Nanobody mutations against a plasmid maintenance system killer protein

The target is a plasmid maintenance system killer protein from Sphingomonadales. Its binding site spans helices, strands and loops, mixing hydrophobic side chains with histidines and charged groups.

Target sequence: MKIITIRDKRLKALVENPGLTAVKGLDPFETRRIIEMLAAIRVMNHPLDLLAFPKWKAHELKPGQPGKWALTVTGNYRLTFRVDIARQEVTVLDYEDYH

Starting nanobody (VHH) sequence: EVQLVESGGGLVQPGGSLRLSCAASGFTFSDYDMYWVRQAPGKGLEWVATIDASDSSTYYVDSVKGRFTISRDNAKKSLYLQMNSLRAEDTAVYYCARMGTDDELPSLPGGQTFYRGQGTLVTVSS

Co-folded model of the target and the binder:
């Protein structure tokens, strides 16, 4: 899917600079995991393809936020996004505290 | 308790057809989007098809478009996958799936985020 809009500046830096391996405000584990997740998002046809990575705990945020999906980066933080299946687009890509 | 039971798999020749069924229980079936996912030998899970709960809109992975049809019968609490023009690359275990909600995730085994059944094996071979 094509990533269209990005809310978090650190994610924006990683999306726009494919060779970038470090970003201020992310530790090396977070950065490595996010790079892997972004690569998978770019080639996925549906968020359910991310179930191939069980540790990421891909799921839709129902019932509170229908249409929003989450991947666990660390125990406290998630990569979140909305999808348009018909357009094959990811929007509102963000890095959120999980509480 | 949420239960999903897949059936209808088997051995077919290339170009053949199969109809998969999924019997659902333990939840209000009509309230949930339903999915087919598959796992080829030695591969990860792959999304195949979606049917939306609200308007019954259907979506397919490109490799099955025009060959597979997802459908549901809310009165029978059943999900179906009609598979036509089968190819060797369609060989997989097929799972009927429902996403867990946020409040269900802690109760799902092994950190799993979805419900599925045992799966049904589809083998496409001459």
């Amino acid at each position: 899917m094509k990533i269209i809009t990005i809310r978090d500046k650190r994610l924006k830096a990683l999306v726009e600079n494919p060779g970038l391996t470090a970003v201020k405000g992310l530790d090396p584990f977070e950065t490595r995991r996010i790079i892997e997740m972004l690569a998978a998002i770019r080639v996925m046809n549906h968020p359910l393809d991310l179930l191939a990575f069980p540790k990421w705990k891909a799921h839709e945020l129902k019932p509170g936020q229908p249409g929003k999906w989450a991947l666990t980066v660390t125990g406290n933080y998630r990569l979140t996004f909305r999808v348009d299946i018909a357009r094959q687009e990811v929007t509102v890509l963000d890095y959120e505290d999980y509480h | 308790e949420v239960q999903l039971v897949e059936s209808g798999g088997g051995l077919v020749q290339p170009g053949g057809s199969l109809r998969l069924s999924c019997a659902a229980s333990g939840f209000t079936f009509s309230d949930y989007d339903m999915y087919w996912v598959r796992q080829a030998p030695g591969k990860g899970l792959e999304w195949v098809a979606t049917i939306d709960a609200s308007d019954s809109s259907t979506y397919y992975v490109d490799s099955v478009k025009g060959r597979f049809t997802i459908s549901r019968d809310n009165a029978k609490k059943s999900l179906y996958l009609q598979m036509n023009s089968l190819r060797a690359e369609d060989t997989a275990v097929y799972y009927c799936a429902r996403m867990g909600t946020d409040d269900e995730l802690p109760s799902l085994p092994g950190g799993q985020t979805f419900y599925r059944g045992q799966g049904t094996l589809v083998t496409v071979s001459s």

Numbering is sequential along each chain and follows no antibody scheme. All structures and effects on binding are computed from a model of the interface, and none is measured.

How does the starting binder respond to D33→E/M99→F/T101→W, in CDR1 and CDR3? Predicted affinity decreases sharply. Originally, D33 forms a salt bridge with target K62, M99 lies against target L48, H59 and W69, and T101 meets target K62 and P63. The mutant cannot be placed reliably. Its larger side chains may crowd the interface, but their effects cannot be separated.

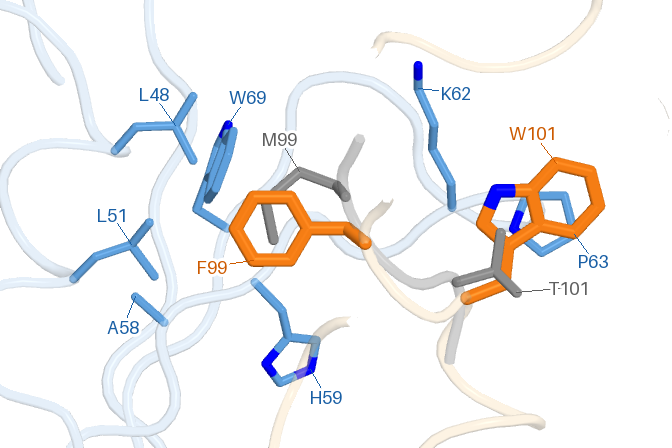
Binder M99→F/T101→W near target L48, H59, K62, P63 and W69, with old side chains gray, new ones orange and target residues blue. Each close-up shows one of several predicted models, with close polar atoms joined by dashes; some don't hold up in repeat predictions, and the text doesn't count them.

What does T113→R in CDR3 do on its own? Predicted binding is greatly reduced. The threonine rests against target K57, A58 and H59 and hydrogen-bonds to the A58 backbone. Arginine yields no dependable binding geometry, perhaps because it is too long for this niche and brings positive charge near target K57.

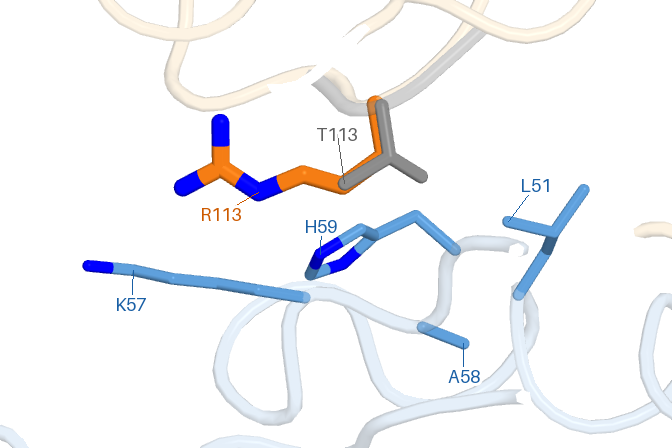
Binder T113→R beside target K57, A58 and H59.

Where does Y35→N/M99→Y/F114→M, spanning CDR1 and CDR3, stand? It scores far below the starting design. Binder Y35 and M99 both touch target L48, while F114 touches target L51. Disturbing this hydrophobic cover could explain the loss, although the mutant's position is too uncertain to tell.

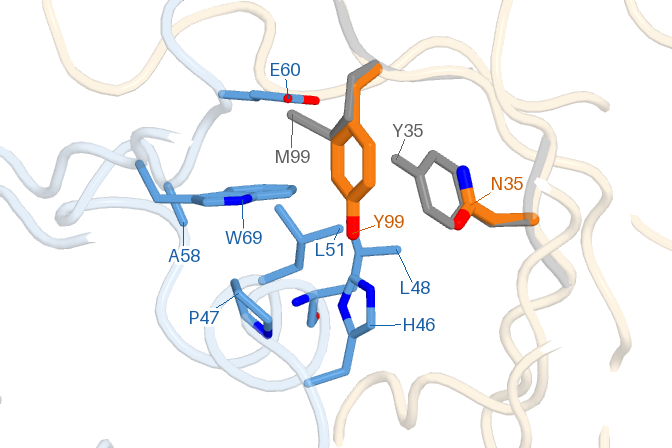
Binder Y35→N/M99→Y, overlaid on the earlier pose, near target H46, L48, L51 and W69.

What happens with F114→R alone? The mutant is predicted to bind much worse and has no trustworthy placement. A ring that contacts target L51 becomes a long, charged side chain, probably a poor neighbor for leucine.

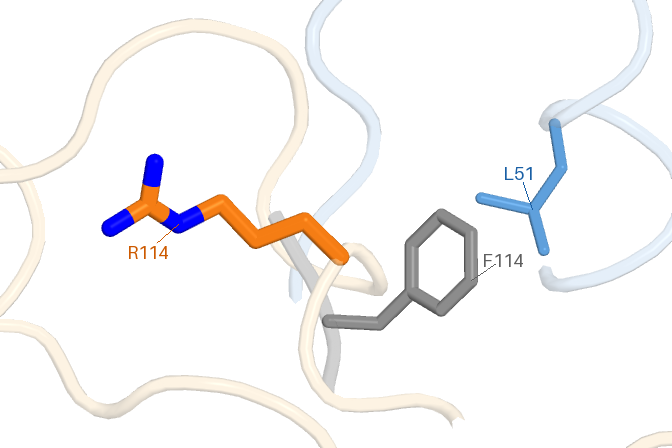
Binder F114→R next to target L51.

How does T50→Q/Y59→F/G100→Y, in CDR2 and CDR3, fare? It is computed to be strongly unfavorable. In the starting binder, T50 hydrogen-bonds to target H46, Y59 leans on target I85, and G100 grazes target E60. Added bulk at 50 or 100 might disrupt this fit, but no reliable complex emerges to show it.

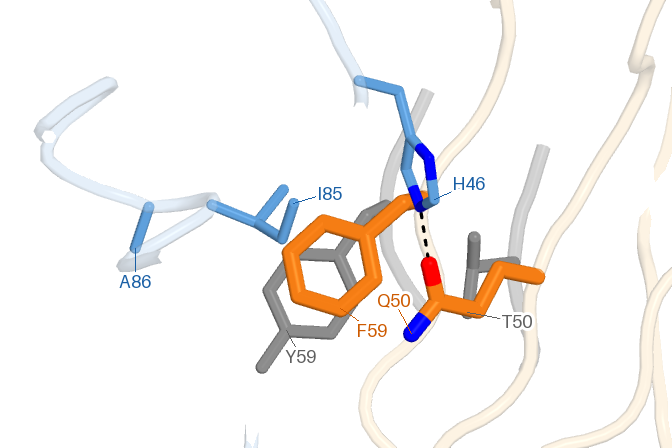
Binder T50→Q/Y59→F near target H46, I85 and A86.

What follows from the CDR3 mutations D102→G/Q112→L/F114→Y? Predicted binding is reduced, and the mutant's placement is uncertain. Binder D102 hydrogen-bonds to target H59, touches L61 and pairs backbone to backbone with K62. Glycine removes its side chain and may loosen the loop. Binder Q112 has no stable contact to lose, but the new hydroxyl at 114, near target L51, could also matter.

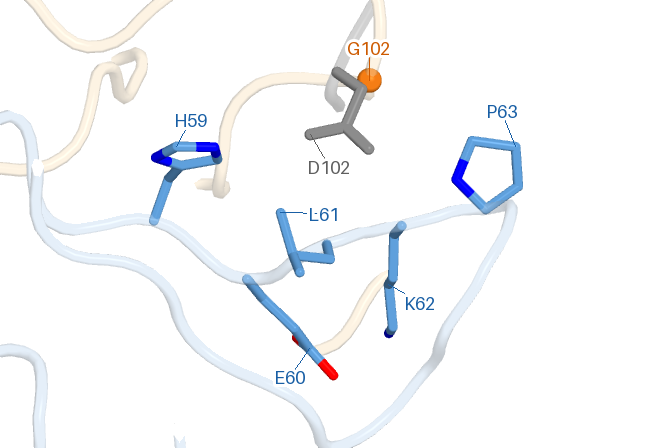
Binder D102→G, overlaid on the earlier pose, beside target H59, L61 and K62.

What is the effect of Y59→L in CDR2? Predicted affinity decreases. Leucine is hydrophobic but may not reproduce the broad surface that tyrosine offers target I85. Its own contacts cannot be assigned with confidence.

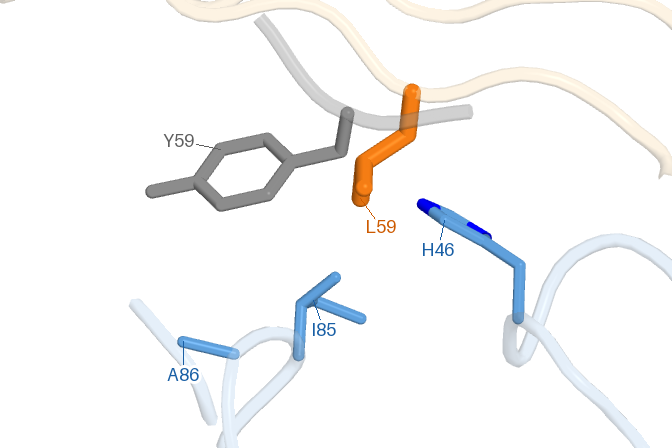
Binder Y59→L near target H46, I85 and A86.

How does D52→L/P106→E/G110→S, in CDR2 and CDR3, compare? Predicted binding is improved, making this the best design so far, and all three mutations carry forward. None of these positions touches the target consistently, before or after. Elsewhere, binder Y35 gains a hydrogen bond to target E60. An indirect change in loop shape is possible, but the contacts do not identify which mutation helps.

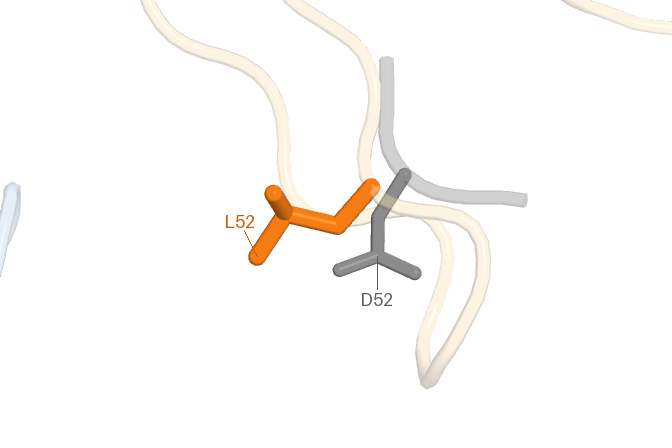
Binder D52→L, with no target residue close enough to be drawn.

On this new background, what does Y35→K/Y59→L/M99→Y do? It scores far below the best design so far. Before mutation, Y35 touches target H46 and L48 and bonds to E60, Y59 covers target I85 and A86, and M99 meets target L48, H59 and W69. Lysine could in principle pair with E60, yet no dependable complex appears. Reshaping three packing residues together may cost too much.

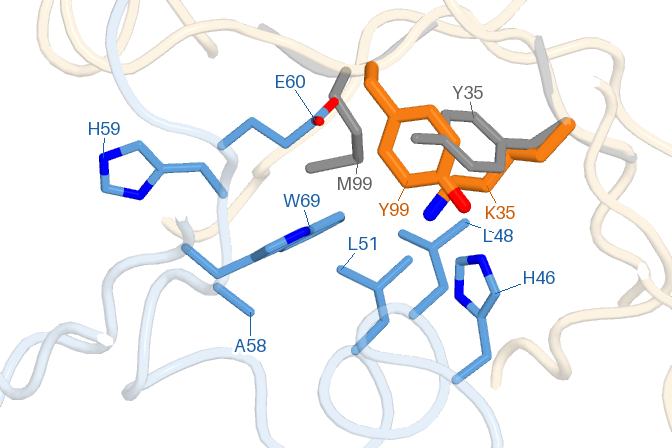
Binder Y35→K/M99→Y, overlaid on the earlier pose, near target H46, L48, E60 and W69.

What if Y59→L is made alone on this background? Predicted affinity decreases steeply. Leucine keeps contact with target I85 but trades A86 for H46, and binder Y35 loses its bond to target E60. Removing the ring seems to shift the fit beyond position 59 itself.

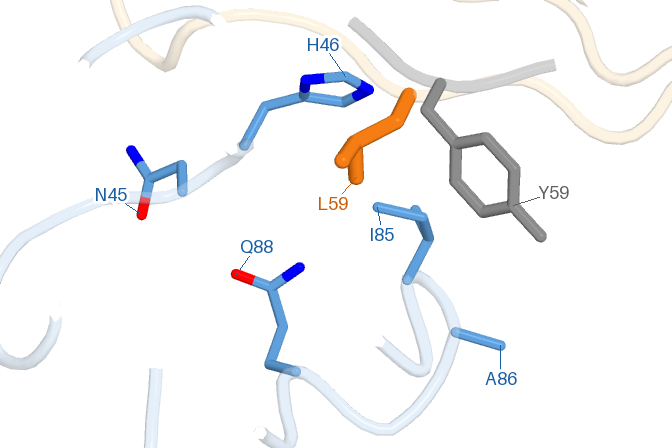
Binder Y59→L among target N45, H46, I85 and A86.

And how does Y59→I perform? It is predicted to bind worse than the best design so far. Isoleucine reaches target I85 but not A86, and the bond from binder Y35 to target E60 again disappears. Together with leucine, this suggests that the patch prefers tyrosine's reach and flat shape to a branched aliphatic group.

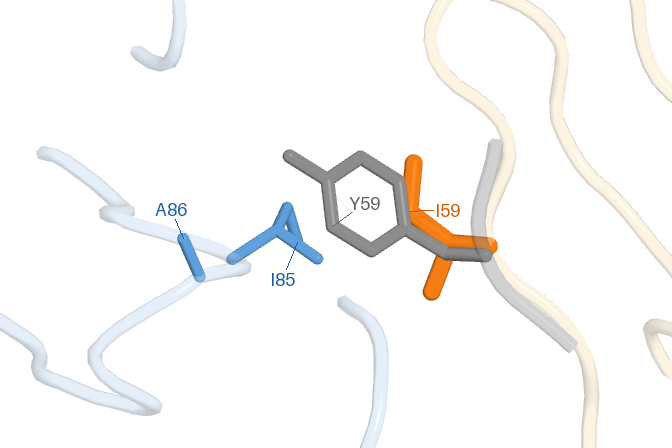
Binder Y59→I beside target I85 and A86.

What comes of D33→W/T50→I/L105→I, one mutation in each CDR? The combination is computed to be unfavorable. Tryptophan removes a negative charge near target E60, hydrogen-bonds to that residue and touches target H46 and W69. Binder I50 exchanges a hydrogen bond to target H46 for packing against H46 and L48, while position 105 stays on target H59.

Elsewhere, binder W47 gains contact with target D49, and D102 adds packing on target H59. However, binder Y35 loses target H46 and E60, and M99 loses target L48. The new contacts may come at the expense of more useful ones.

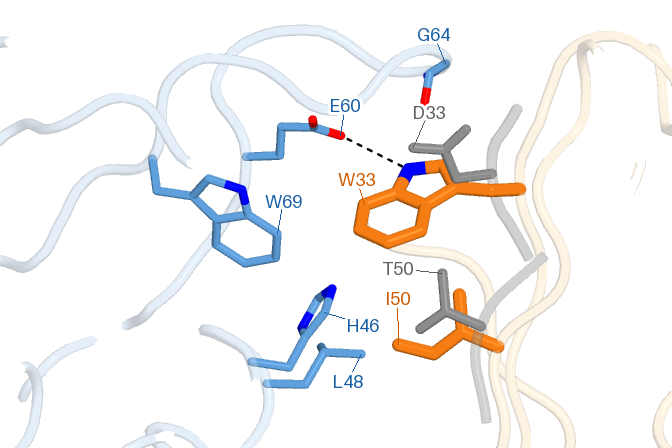
Binder D33→W/T50→I near target H46, L48, E60 and W69.

How does the binder respond to F114→A in CDR3? Predicted affinity increases greatly, and the mutation joins the best design so far. Alanine only brushes target L51, where phenylalanine made fuller contact. The framework now does more: binder V37 reaches target L48, while W47 gains contact with target I85 and a backbone hydrogen bond to target D49.

The gain comes despite the loss of hydrogen bonds from binder Y35 and T50 to target E60 and H46, respectively, and of binder T101's contact with target P63. A small residue may let the framework settle closer, which the long, charged arginine tried earlier would be unlikely to allow.

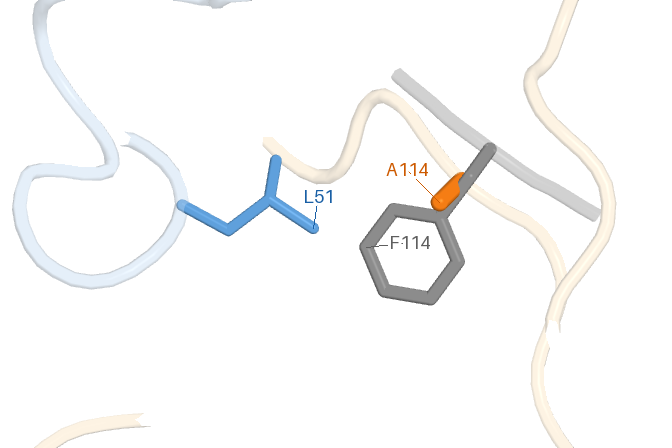
Binder F114→A next to target L51.

With A114 in place, what does D33→N in CDR1 do? Predicted binding is reduced. Asparagine replaces a like-charge approach to target E60 with a hydrogen bond, and binder Y35 regains its own bond to E60, while binder Y59 loses contact with target Q65. These mostly attractive changes do not readily explain the result.

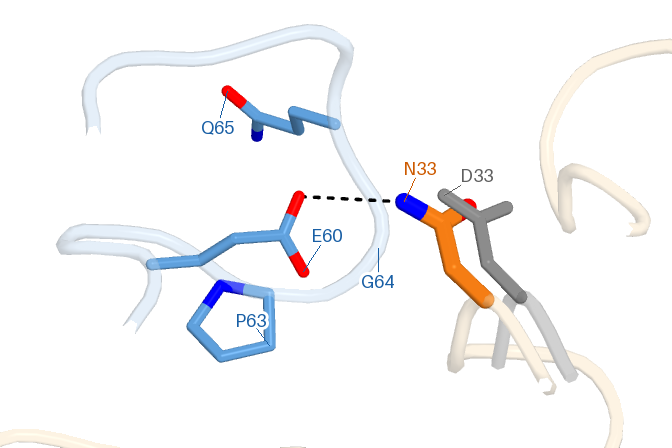
Binder D33→N near target E60, P63, G64 and Q65.

Where does Y35→Q/D102→T/T113→D land? It scores far below the best design so far, with no reliable placement. By this stage binder D102 forms a salt bridge with target R78 as well as bonding to H59, and threonine cannot supply that charge. The mutant also removes the Y35 ring from target H46 and L48 and alters the contact with target A58, so the cause may be shared.

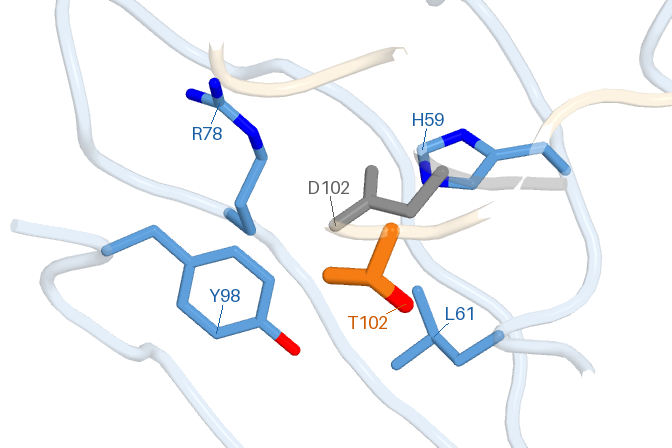
Binder D102→T near target H59, L61, R78 and Y98.

What about Y35→R/D102→S/G111→S? Predicted binding is heavily reduced. Again the aromatic ring at 35 and the acid at 102 go together, and G111 in CDR3, which skims target P54, acquires a side chain. Lost packing and charge pairing are plausible causes, but the new contacts are unresolved.

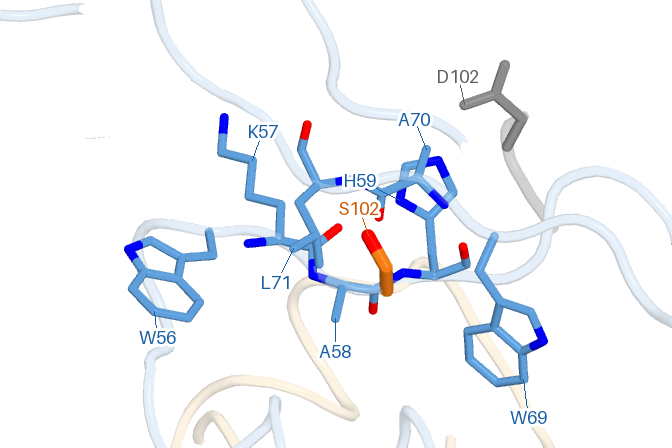
Binder D102→S, overlaid on the earlier pose, with target K57, A58, H59 and W69.

What does G111→I do by itself? It is computed to be highly unfavorable and leaves the complex ill defined. Glycine's faint contact with target P54 hardly accounts for so large an effect. The loop may need glycine's backbone freedom, or may lack room for a branched side chain.

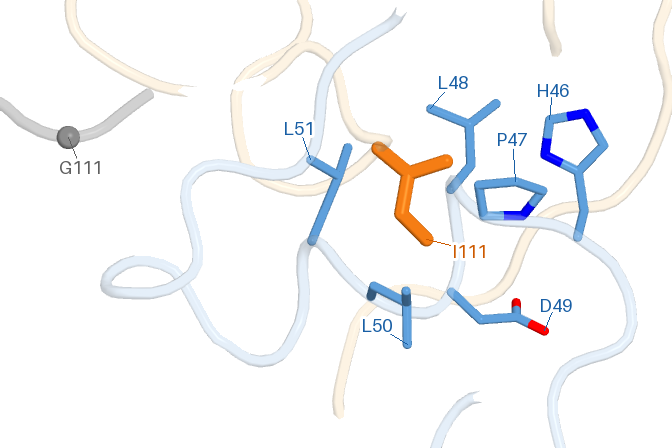
Binder G111→I, overlaid on the earlier pose, with target H46, L48, D49 and L51.

How does T113→N fare? The mutant is predicted to bind far worse. Asparagine preserves the contacts with target K57 and A58, including the hydrogen bond to the A58 backbone, but loses H59. Given the arginine result too, hydrogen-bonding ability appears insufficient here, and threonine's compact, branched shape probably matters.

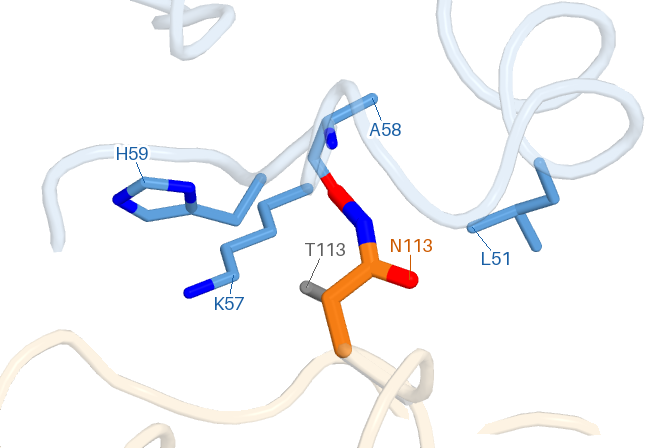
Binder T113→N beside target K57, A58 and H59.

The best design overall carries D52→L/P106→E/G110→S/F114→A. It is predicted to bind far better than the starting nanobody, with a confidently modelled interface.

Final sequence: EVQLVESGGGLVQPGGSLRLSCAASGFTFSDYDMYWVRQAPGKGLEWVATILASDSSTYYVDSVKGRFTISRDNAKKSLYLQMNSLRAEDTAVYYCARMGTDDELESLPSGQTAYRGQGTLVTVSS

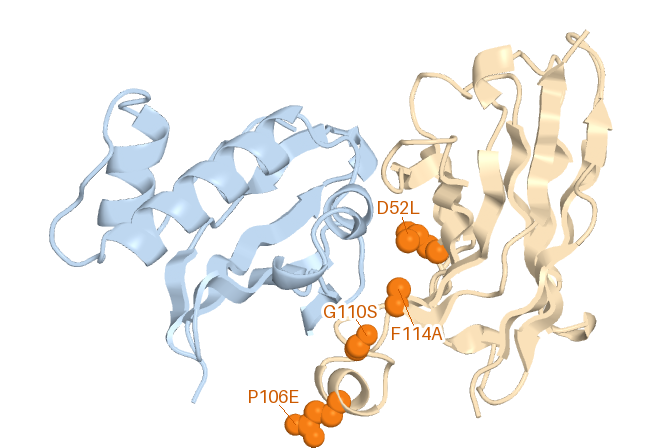
The whole final complex, with the target pale blue, the binder pale orange and the side chains that differ from the start as orange spheres.

The predictions favor a binder that covers target L48 with Y35, V37, W47 and M99, and lays a tyrosine at 59 across target Q65, I85 and A86. Around target H59, they favor a compact threonine at 113 that also bonds to the A58 backbone, supported by hydrophobic L105 and an acidic D102 that reaches target R78. Single mutations support keeping binder Y59, G111, T113 and, less intuitively, D33. The case for Y35, M99, D102 and L105 rests on contacts and combined mutations, and that for V37 and W47 on contacts alone.

At binder position 114, the predictions favor small alanine over phenylalanine and disfavor arginine, while L52, E106 and S110 are supported only as a group. They argue against leucine or isoleucine at 59, bulk at 111, longer side chains at 113, and adding hydrogen bonds to target E60 at the expense of the surrounding packing.